Target, the preprotein translocase subunit SecB from Bacillota: MKESNFQLVGKPQITKIKLDVNKDYIFEKEVTLEIDNNILVQKSADEQEKESIVVLKVGVFTSKELSVVPFKLDIEIQGCFAWDDVLDKDTVRLEAMLRQNAPAVLFSYLRPIVTLMTVEANMPPLVLPLMNFIE

Starting design, a 64-residue minibinder: DKRTIVKIEFEIDPNDGNTLYVKIIFENGETLREIEPIESPIDPDEVLEALEIFIKIYGKIKEE

Co-folded model of the target and the binder:
């Protein structure tokens, strides 16, 4: 039960990346990261299948103009998550897994990609922090 | 010598799911643009590898 009651099926998929760099930005003081996210849970077309597509959209500095931040970043990643009969009957826990645990799994795949992109843009390497997806 | 990136756009066509659009702009103004059909969704390891290849290959060409 605890080992396989909720799992990612296969590998997640990157569907969008958008990076805009402010090459004129001056790093004179510490910069506070502004990270936002949006989670979309898509019901399976086959209602008998205990699975859903979870889409995670992550933005960095999206609420600000590029001229006042080091960069702006948008990434979209999605994955298929499946669960067992026990969890299927526990709708409150299933909702929490889909909106909290699934996004955390997807987010972990983004870290190396973000770090590579910031390094190649000649910025201090950015390692995305651990994120809490509890509302 | 590497080239500094100032913009990346990577997107799977939301309507057909089978076309990848890539655009990378470097600080010197040069642009790499690719439109490729895909047979399967692109996982994060493939994205990482592709970015490394595009950046390295483009950088070597410019060093001439």
């Amino acid at each position: 039960m605890k080992e396989s009651n909720f799992q990612l099926v296969g590998k997640p998929q990157i569907t969008k990346i958008k990076l805009d760099v402010n090459k004129d930005y001056i790093f004179e003081k510490e910069v506070t990261l502004e990270i936002d996210n949006n989670i979309l849970v898509q019901k399976s077309a086959d209602e008998q299948e205990k699975e859903s597509i979870v889409v995670l959209k992550v933005g960095v500095f999206t609420s600000k103009e590029l001229s006042v931040v080091p960069f702006k970043l948008d990434i979209e990643i999605q994955g298929c998550f499946a669960w067992d009969d026990v969890l299927d009957k526990d709708t409150v826990r299933l909702e929490a897994m889909l909106r909290q645990n699934a996004p955390a799994v997807l987010f972990s795949y983004l870290r190396p990609i973000v770090t590579l992109m910031t390094v190649e843009a000649n910025m201090p390497p950015l390692v995305l922090p651990l994120m809490n997806f509890i509302e | 010598d590497k080239r500094t990136i100032v913009k990346i756009e990577f997107e799977i066509d939301p309507n057909d799911g089978n076309t990848l659009y890539v655009k990378i702009i470097f600080e010197n103004g040069e642009t790499l643009r690719e439109i490729e059909p895909i047979e399967s969704p692109i996982d994060p390891d493939e994205v990482l590898e592709a970015l490394e290849i595009f950046i390295k290959i483009y950088g070597k060409i410019k060093e001439e």

The site has two parts. The binder's first strand pairs with a target strand running from Q13 to V21, while the binder's first helix lies against a helical surface that includes the target's Y109, P112, I113, L116 and E120. All the structures and outcomes here come from computation, and none is a lab measurement.

## Trial 1: F10L

The binder's F10 packs against target I14, T15, K16 and I17, and makes a backbone hydrogen bond with I17. Versus the starting design, F10L is predicted to bind about equally well, so it is not kept.

Leucine retains the bond and the packing at I17 but loses the other contacts. A smaller hydrophobic side chain seems to be enough here.

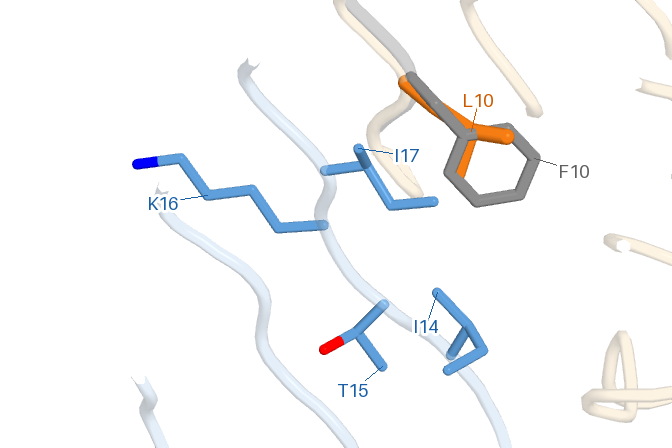
F10L beside target I14, T15, K16 and I17, with the old side chain gray, the new one orange and target residues blue. These views use one predicted model apiece and draw its polar contacts as dashes; the text counts only contacts that most of the models share.

## Trial 2: D43E

D43, in the loop before the binder's helix, rests against target K11 and forms a salt bridge with it. In the D43E variant, predicted recognition of the target is intact, and the starting design stays.

The longer glutamate makes the same contacts, probably because a flexible lysine can meet either acid. A hydrogen bond from the binder's I42 backbone to target Q13 disappears without apparent cost.

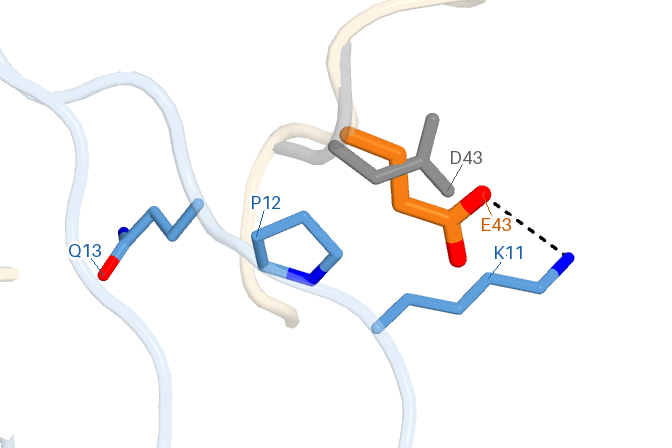
D43E with target K11, P12 and Q13.

## Trial 3: V6I and E9Y

On the binder's strand, V6 hydrogen-bonds through its backbone to target V21 and packs against K23, while E9 only grazes target I17 and K18. Per the model, V6I with E9Y probably impairs recognition of the target.

I6 keeps the backbone bond but loses K23, and Y9 just brushes I17. Removing an acid near the target's K18 could matter, but neither mutation is tested alone.

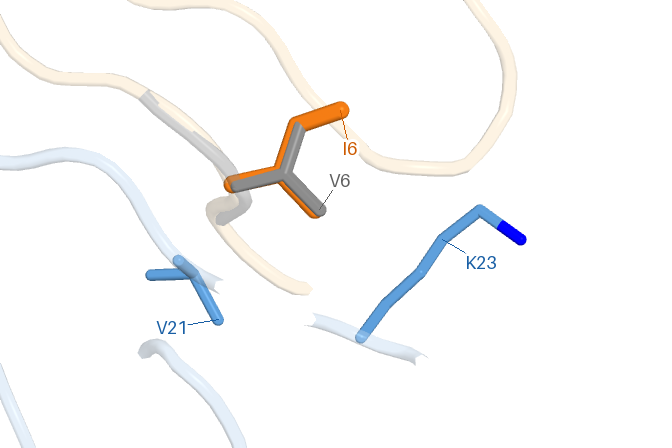
V6I with target V21 and K23.

## Trial 4: F10L and P44A

This trial pairs F10L, at the position facing target I14 through I17, with P44A. P44 starts the binder's helix and nestles against target P12, I14 and Y109. The predicted call for the pair is reduced binding.

L10 again contacts only I17. A44 keeps the proline's partners and adds a backbone hydrogen bond to target P12. Binder D45 gains a salt bridge with target K11, and the bond to Q13 goes. Since F10L alone is neutral, suspicion falls on P44A or the combination, perhaps because alanine lacks proline's rigidity.

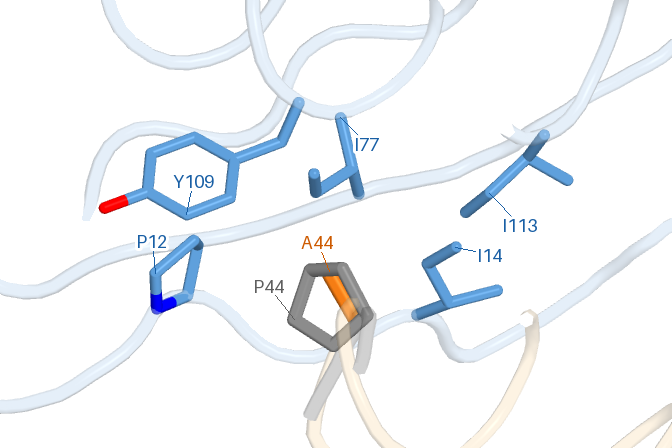
P44A among target P12, I14, I77, Y109 and I113.

## Trial 5: I8A and P44M

The binder's I8 makes a backbone hydrogen bond with target L19 and packs against L19 and M117, while P44 sits against P12, I14 and Y109. Grafting I8A and P44M onto the best design so far greatly loosens its predicted grip.

The model cannot place this binder reliably, so there are no new contacts to read. Alanine might leave a hydrophobic gap and methionine might crowd its site, but the two effects can't be separated.

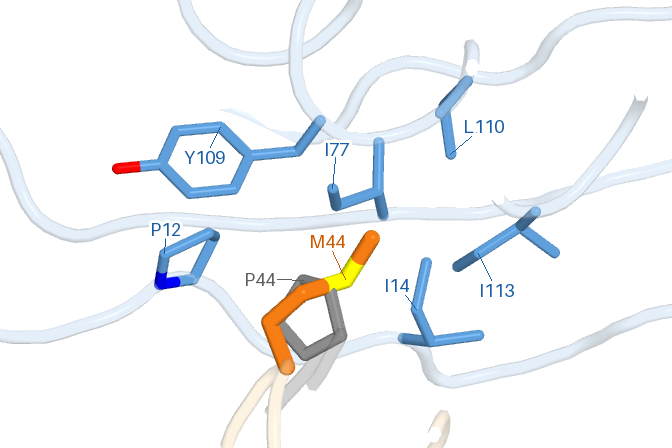
P44M with target P12, I14, I77, Y109, L110 and I113.

## Trial 6: I8L and P44A

The same binder positions change again, I8 by target L19 and M117, and P44 by target P12, I14 and Y109. Versus the best design so far, I8L with P44A is expected to bind about equally well, and it is not carried forward.

L8 keeps the backbone bond to L19 but shifts its packing to I17. A44 behaves as in trial 4, with the same gain at K11 and loss at Q13, and binder V47 loses target I113. Both mutations could be harmless, or one could be offsetting the other.

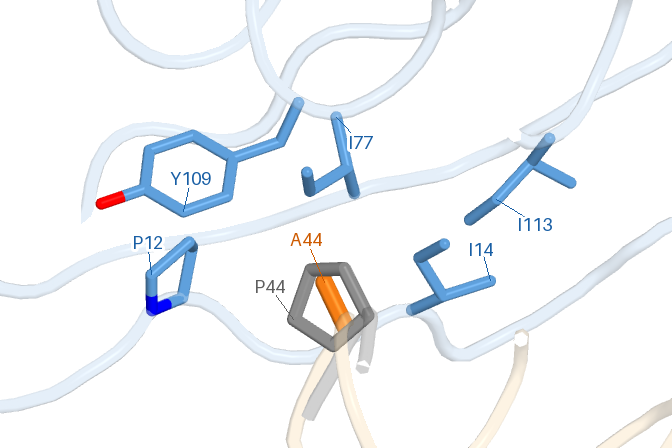
P44A with target P12, I14, I77, Y109 and I113.

## Trial 7: L51V

L51, on the binder's helix, packs against target L116. In the L51V variant, modelled recognition of the target is poorer.

Valine still touches L116, but binder E52 no longer does. Binder I12 picks up target Q13 while I42 loses its bond to it. Valine is shorter and less comfortable in a helix, so it probably supports the packing around L116 less well.

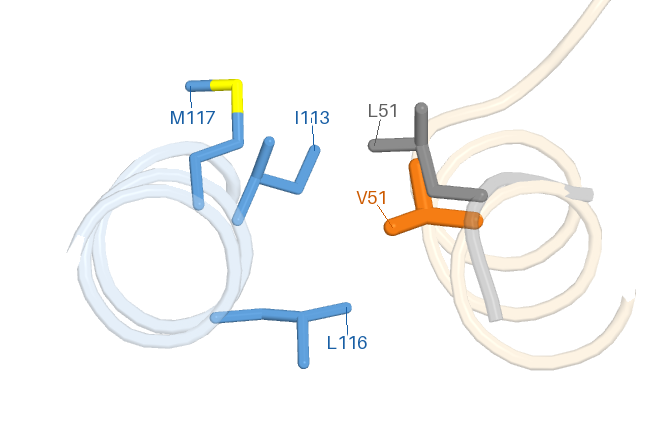
L51V facing target I113, L116 and M117.

## Trial 8: P44E

This time P44E alone replaces the binder proline that meets target P12, I14 and Y109. Per the model, it probably weakens recognition of the target.

E44 hydrogen-bonds to the P12 backbone and packs against Y109 and I113, but gives up packing with P12 and I14. Binder D45 gains its salt bridge to K11, while V47 loses I113 and I42 loses Q13. A long, charged side chain is likely a poor match for this mostly nonpolar spot.

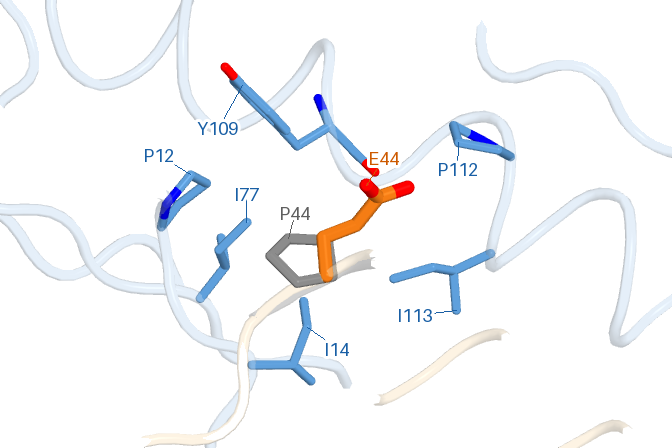
P44E among target P12, I14, I77, Y109, P112 and I113.

## Trial 9: K2G

K2, near the binder's N terminus, has no lasting contact with the target. The prediction for K2G is essentially no change in binding, so lysine stays.

Glycine makes no steady contact either, as expected outside the interface. The bond to target Q13 vanishes even with this mutation, which suggests it is marginal.

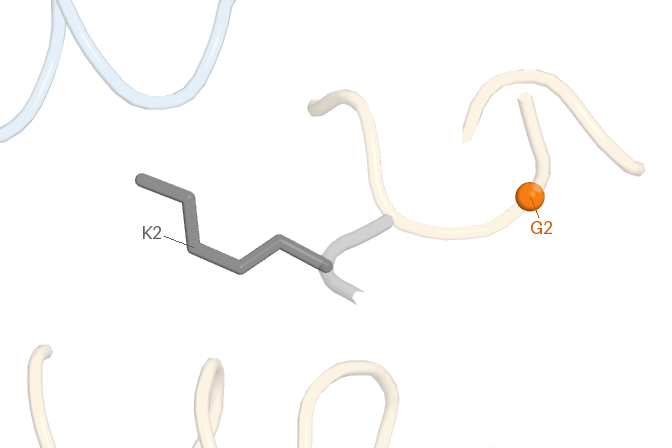
K2G, with the old binder laid onto the new pose and no target residue close enough to draw.

## Trial 10: P44T

P44T puts threonine at the binder position that packs against target P12, I14 and Y109. Grafting it onto the best design so far leaves the predicted grip about unchanged, and proline stays.

T44 keeps all those partners and adds the backbone bond to P12. Again binder D45 reaches K11 and the Q13 bond goes. Threonine is close to proline in size, which may let it fit where glutamate struggles.

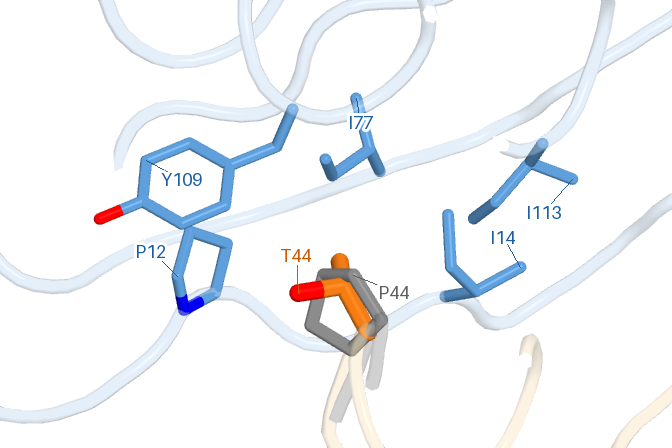
T44, from the P44T mutation, with target P12, I14, I77, Y109 and I113.

## Trial 11: F10P

F10P changes the binder residue that lies against target I14 through I17 and shares a backbone hydrogen bond with I17. Versus the best design so far, it is predicted to bind far worse.

No trustworthy complex emerges. Proline has no backbone NH to donate and distorts strands, so it probably breaks the pairing. Given that leucine is tolerated, the backbone looks more important here than the aromatic ring.

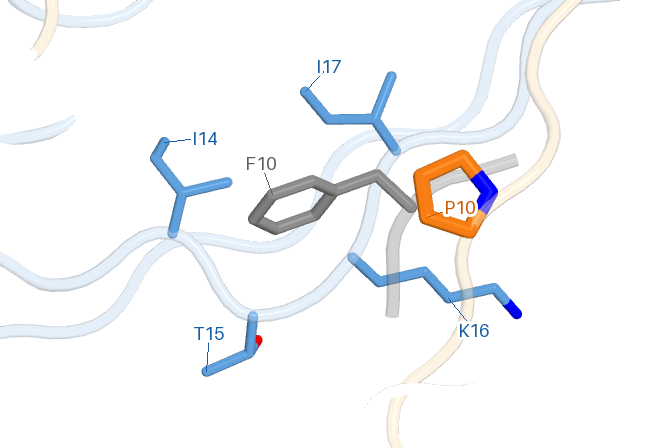
F10P laid onto the earlier design's pose, beside target I14, T15, K16 and I17.

## Trial 12: I5L

I5, just before the binder's strand, packs against target E120 and A121 and makes a backbone hydrogen bond with E120. In the I5L variant, computed recognition is much the same, so the mutation is not kept.

Leucine retains those contacts and also reaches L19 and M117. Binder I12 and K56 gain packing with target Q13 and E120 respectively, while the hydrogen bond to Q13 goes. The contacts don't explain why this brings no benefit.

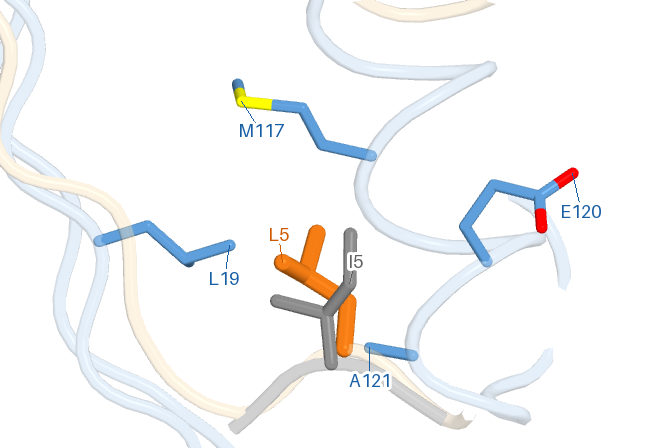
I5L with target L19, M117, E120 and A121.

## Trial 13: T4S and F10L

The binder's T4 touches target A121 and N122, and F10 spans target I14 through I17. Per the model, T4S with F10L probably leaves recognition intact, and neither is adopted.

S4 touches only A121, and L10 again keeps only I17. The contact with N122 appears dispensable.

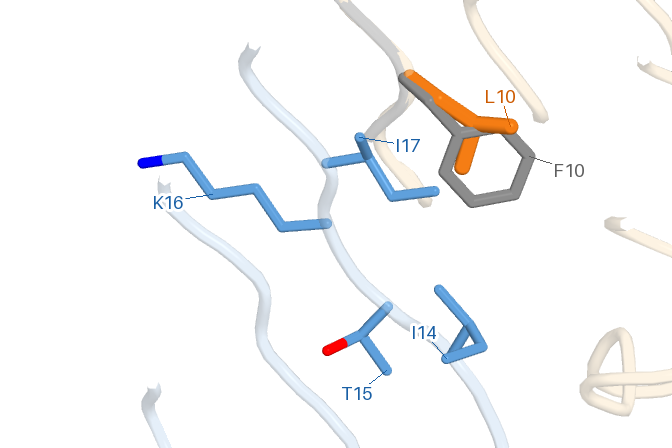
F10L with target I14, T15, K16 and I17.

## Trial 14: P44L

P44L places leucine where the binder's proline meets target P12, I14 and Y109. The predicted call is weaker binding.

Like glutamate, leucine packs against Y109 and I113 and loses packing with P12 and I14. The Q13 bond also goes. Since a charged and a hydrophobic side chain shift the same way, size is the likelier shared problem.

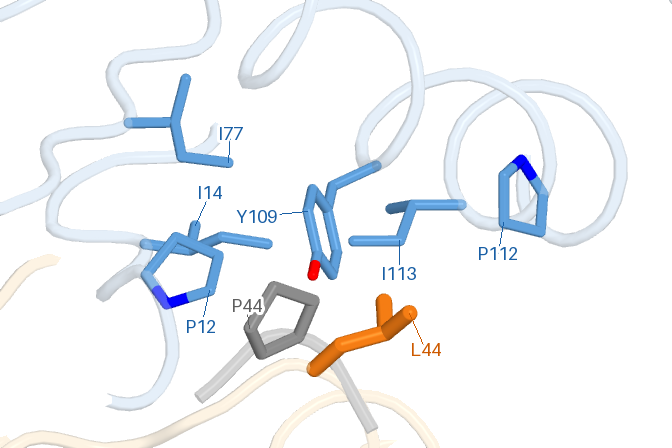
P44L among target P12, I14, I77, Y109, P112 and I113.

## Trial 15: I8L

Here I8L is tried alone, at the binder position that packs against target L19 and M117 and bonds to the L19 backbone. Grafting it onto the best design so far improves the predicted grip, and this variant becomes the new best.

L8 keeps the backbone bond and M117, and trades packing on L19 for I17. Binder F10 loses target K16, and I42 loses its hydrogen bonds to both Q13 and I14. Leucine branches farther from the backbone, which may fit better between the target's strand and helix. The result also suggests that P44A cancels this benefit in trial 6, where L8 does not reach M117.

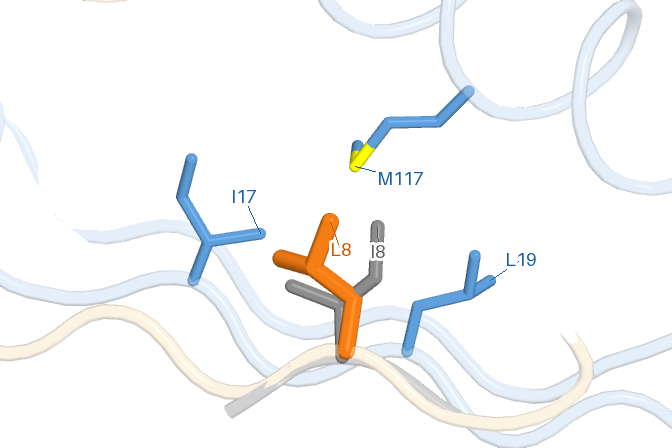
I8L with target I17, L19 and M117.

## Trial 16: V47A and E52K

On the helix of the I8L design, V47 packs against target I14 and I113, and E52 against target L116. Versus the best design so far, V47A with E52K is predicted to bind better, so both are carried forward.

A47 touches only I14, and K52 still lies against L116. Binder I42 regains its backbone bond with target I14, while binder K56 loses a salt bridge with target E120. Alanine may let the helix settle more comfortably, and lysine may suit the neighborhood of the acidic E120, but neither can be credited separately.

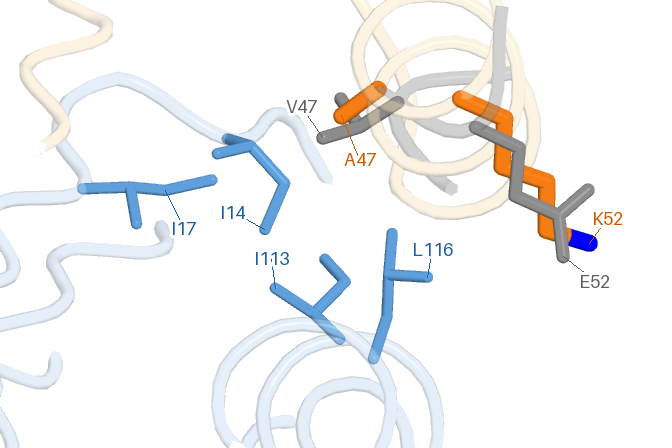
V47A and E52K with target I14, I17, I113 and L116.

## Trial 17: I12L and I42L

The binder's I12 packs against target T15 and bonds to its backbone, while I42 makes a backbone bond with target I14. In the variant with I12L and I42L, predicted recognition is about the same, so neither is kept.

Both leucines reproduce the old contacts. These are largely backbone interactions, which probably explains the tolerance.

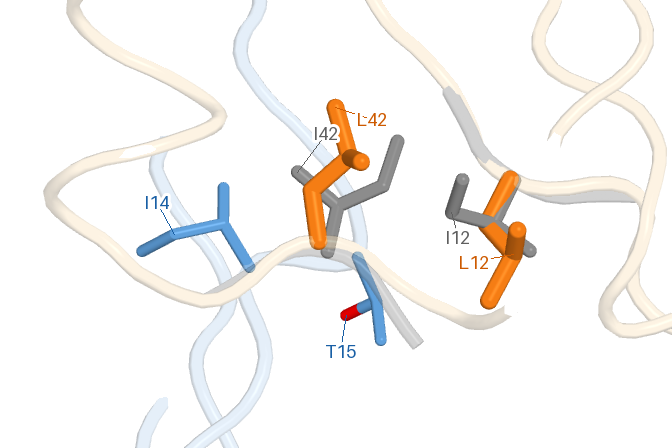
I42L and I12L with target I14 and T15.

## The overall best and what the target wants

The best design comes from trial 16 and carries I8L, V47A and E52K. Its interface is modelled with confidence, and it is predicted to bind far better than the start.

Final sequence: DKRTIVKLEFEIDPNDGNTLYVKIIFENGETLREIEPIESPIDPDEALEALKIFIKIYGKIKEE

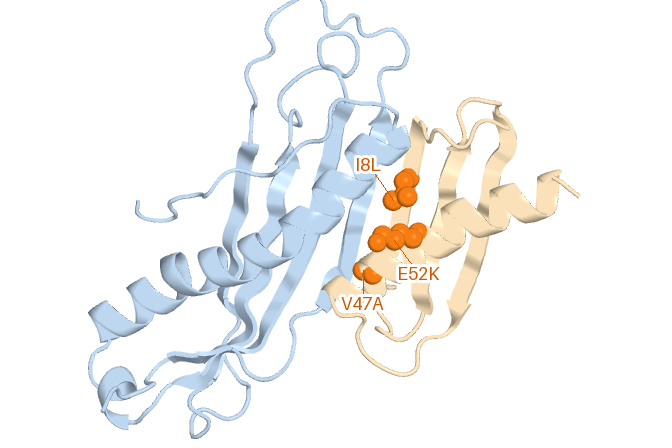
The whole final complex, with the target pale blue, the binder pale orange and the side chains that differ from the start as orange spheres.

The predictions favor an unbroken strand pairing, with binder positions 6, 8, 10 and 12 bonded to the backbone of target V21, L19, I17 and T15. Position 8 does best with leucine reaching target I17 and M117, and position 10 accepts phenylalanine or leucine but not proline. On either side, the modelled interface has a hydrophobic residue at binder position 5 and salt bridges from binder K7 to target D20 and from an acid at 43 to target K11.

On the binder's helix, the predictions favor a compact proline or threonine at 44, against target P12, I14 and Y109. Leucines at 48 and 51 cover the nonpolar patch around target L116, although 48 is never varied, and A47 with K52 helps as a pair.

The changes to avoid are glutamate or leucine at 44, valine at 51, and the pairs V6I with E9Y, F10L with P44A, and I8A with P44M. Extra contacts alone are a poor guide, since the predicted gains come from modest changes that leave the strand pairing in place.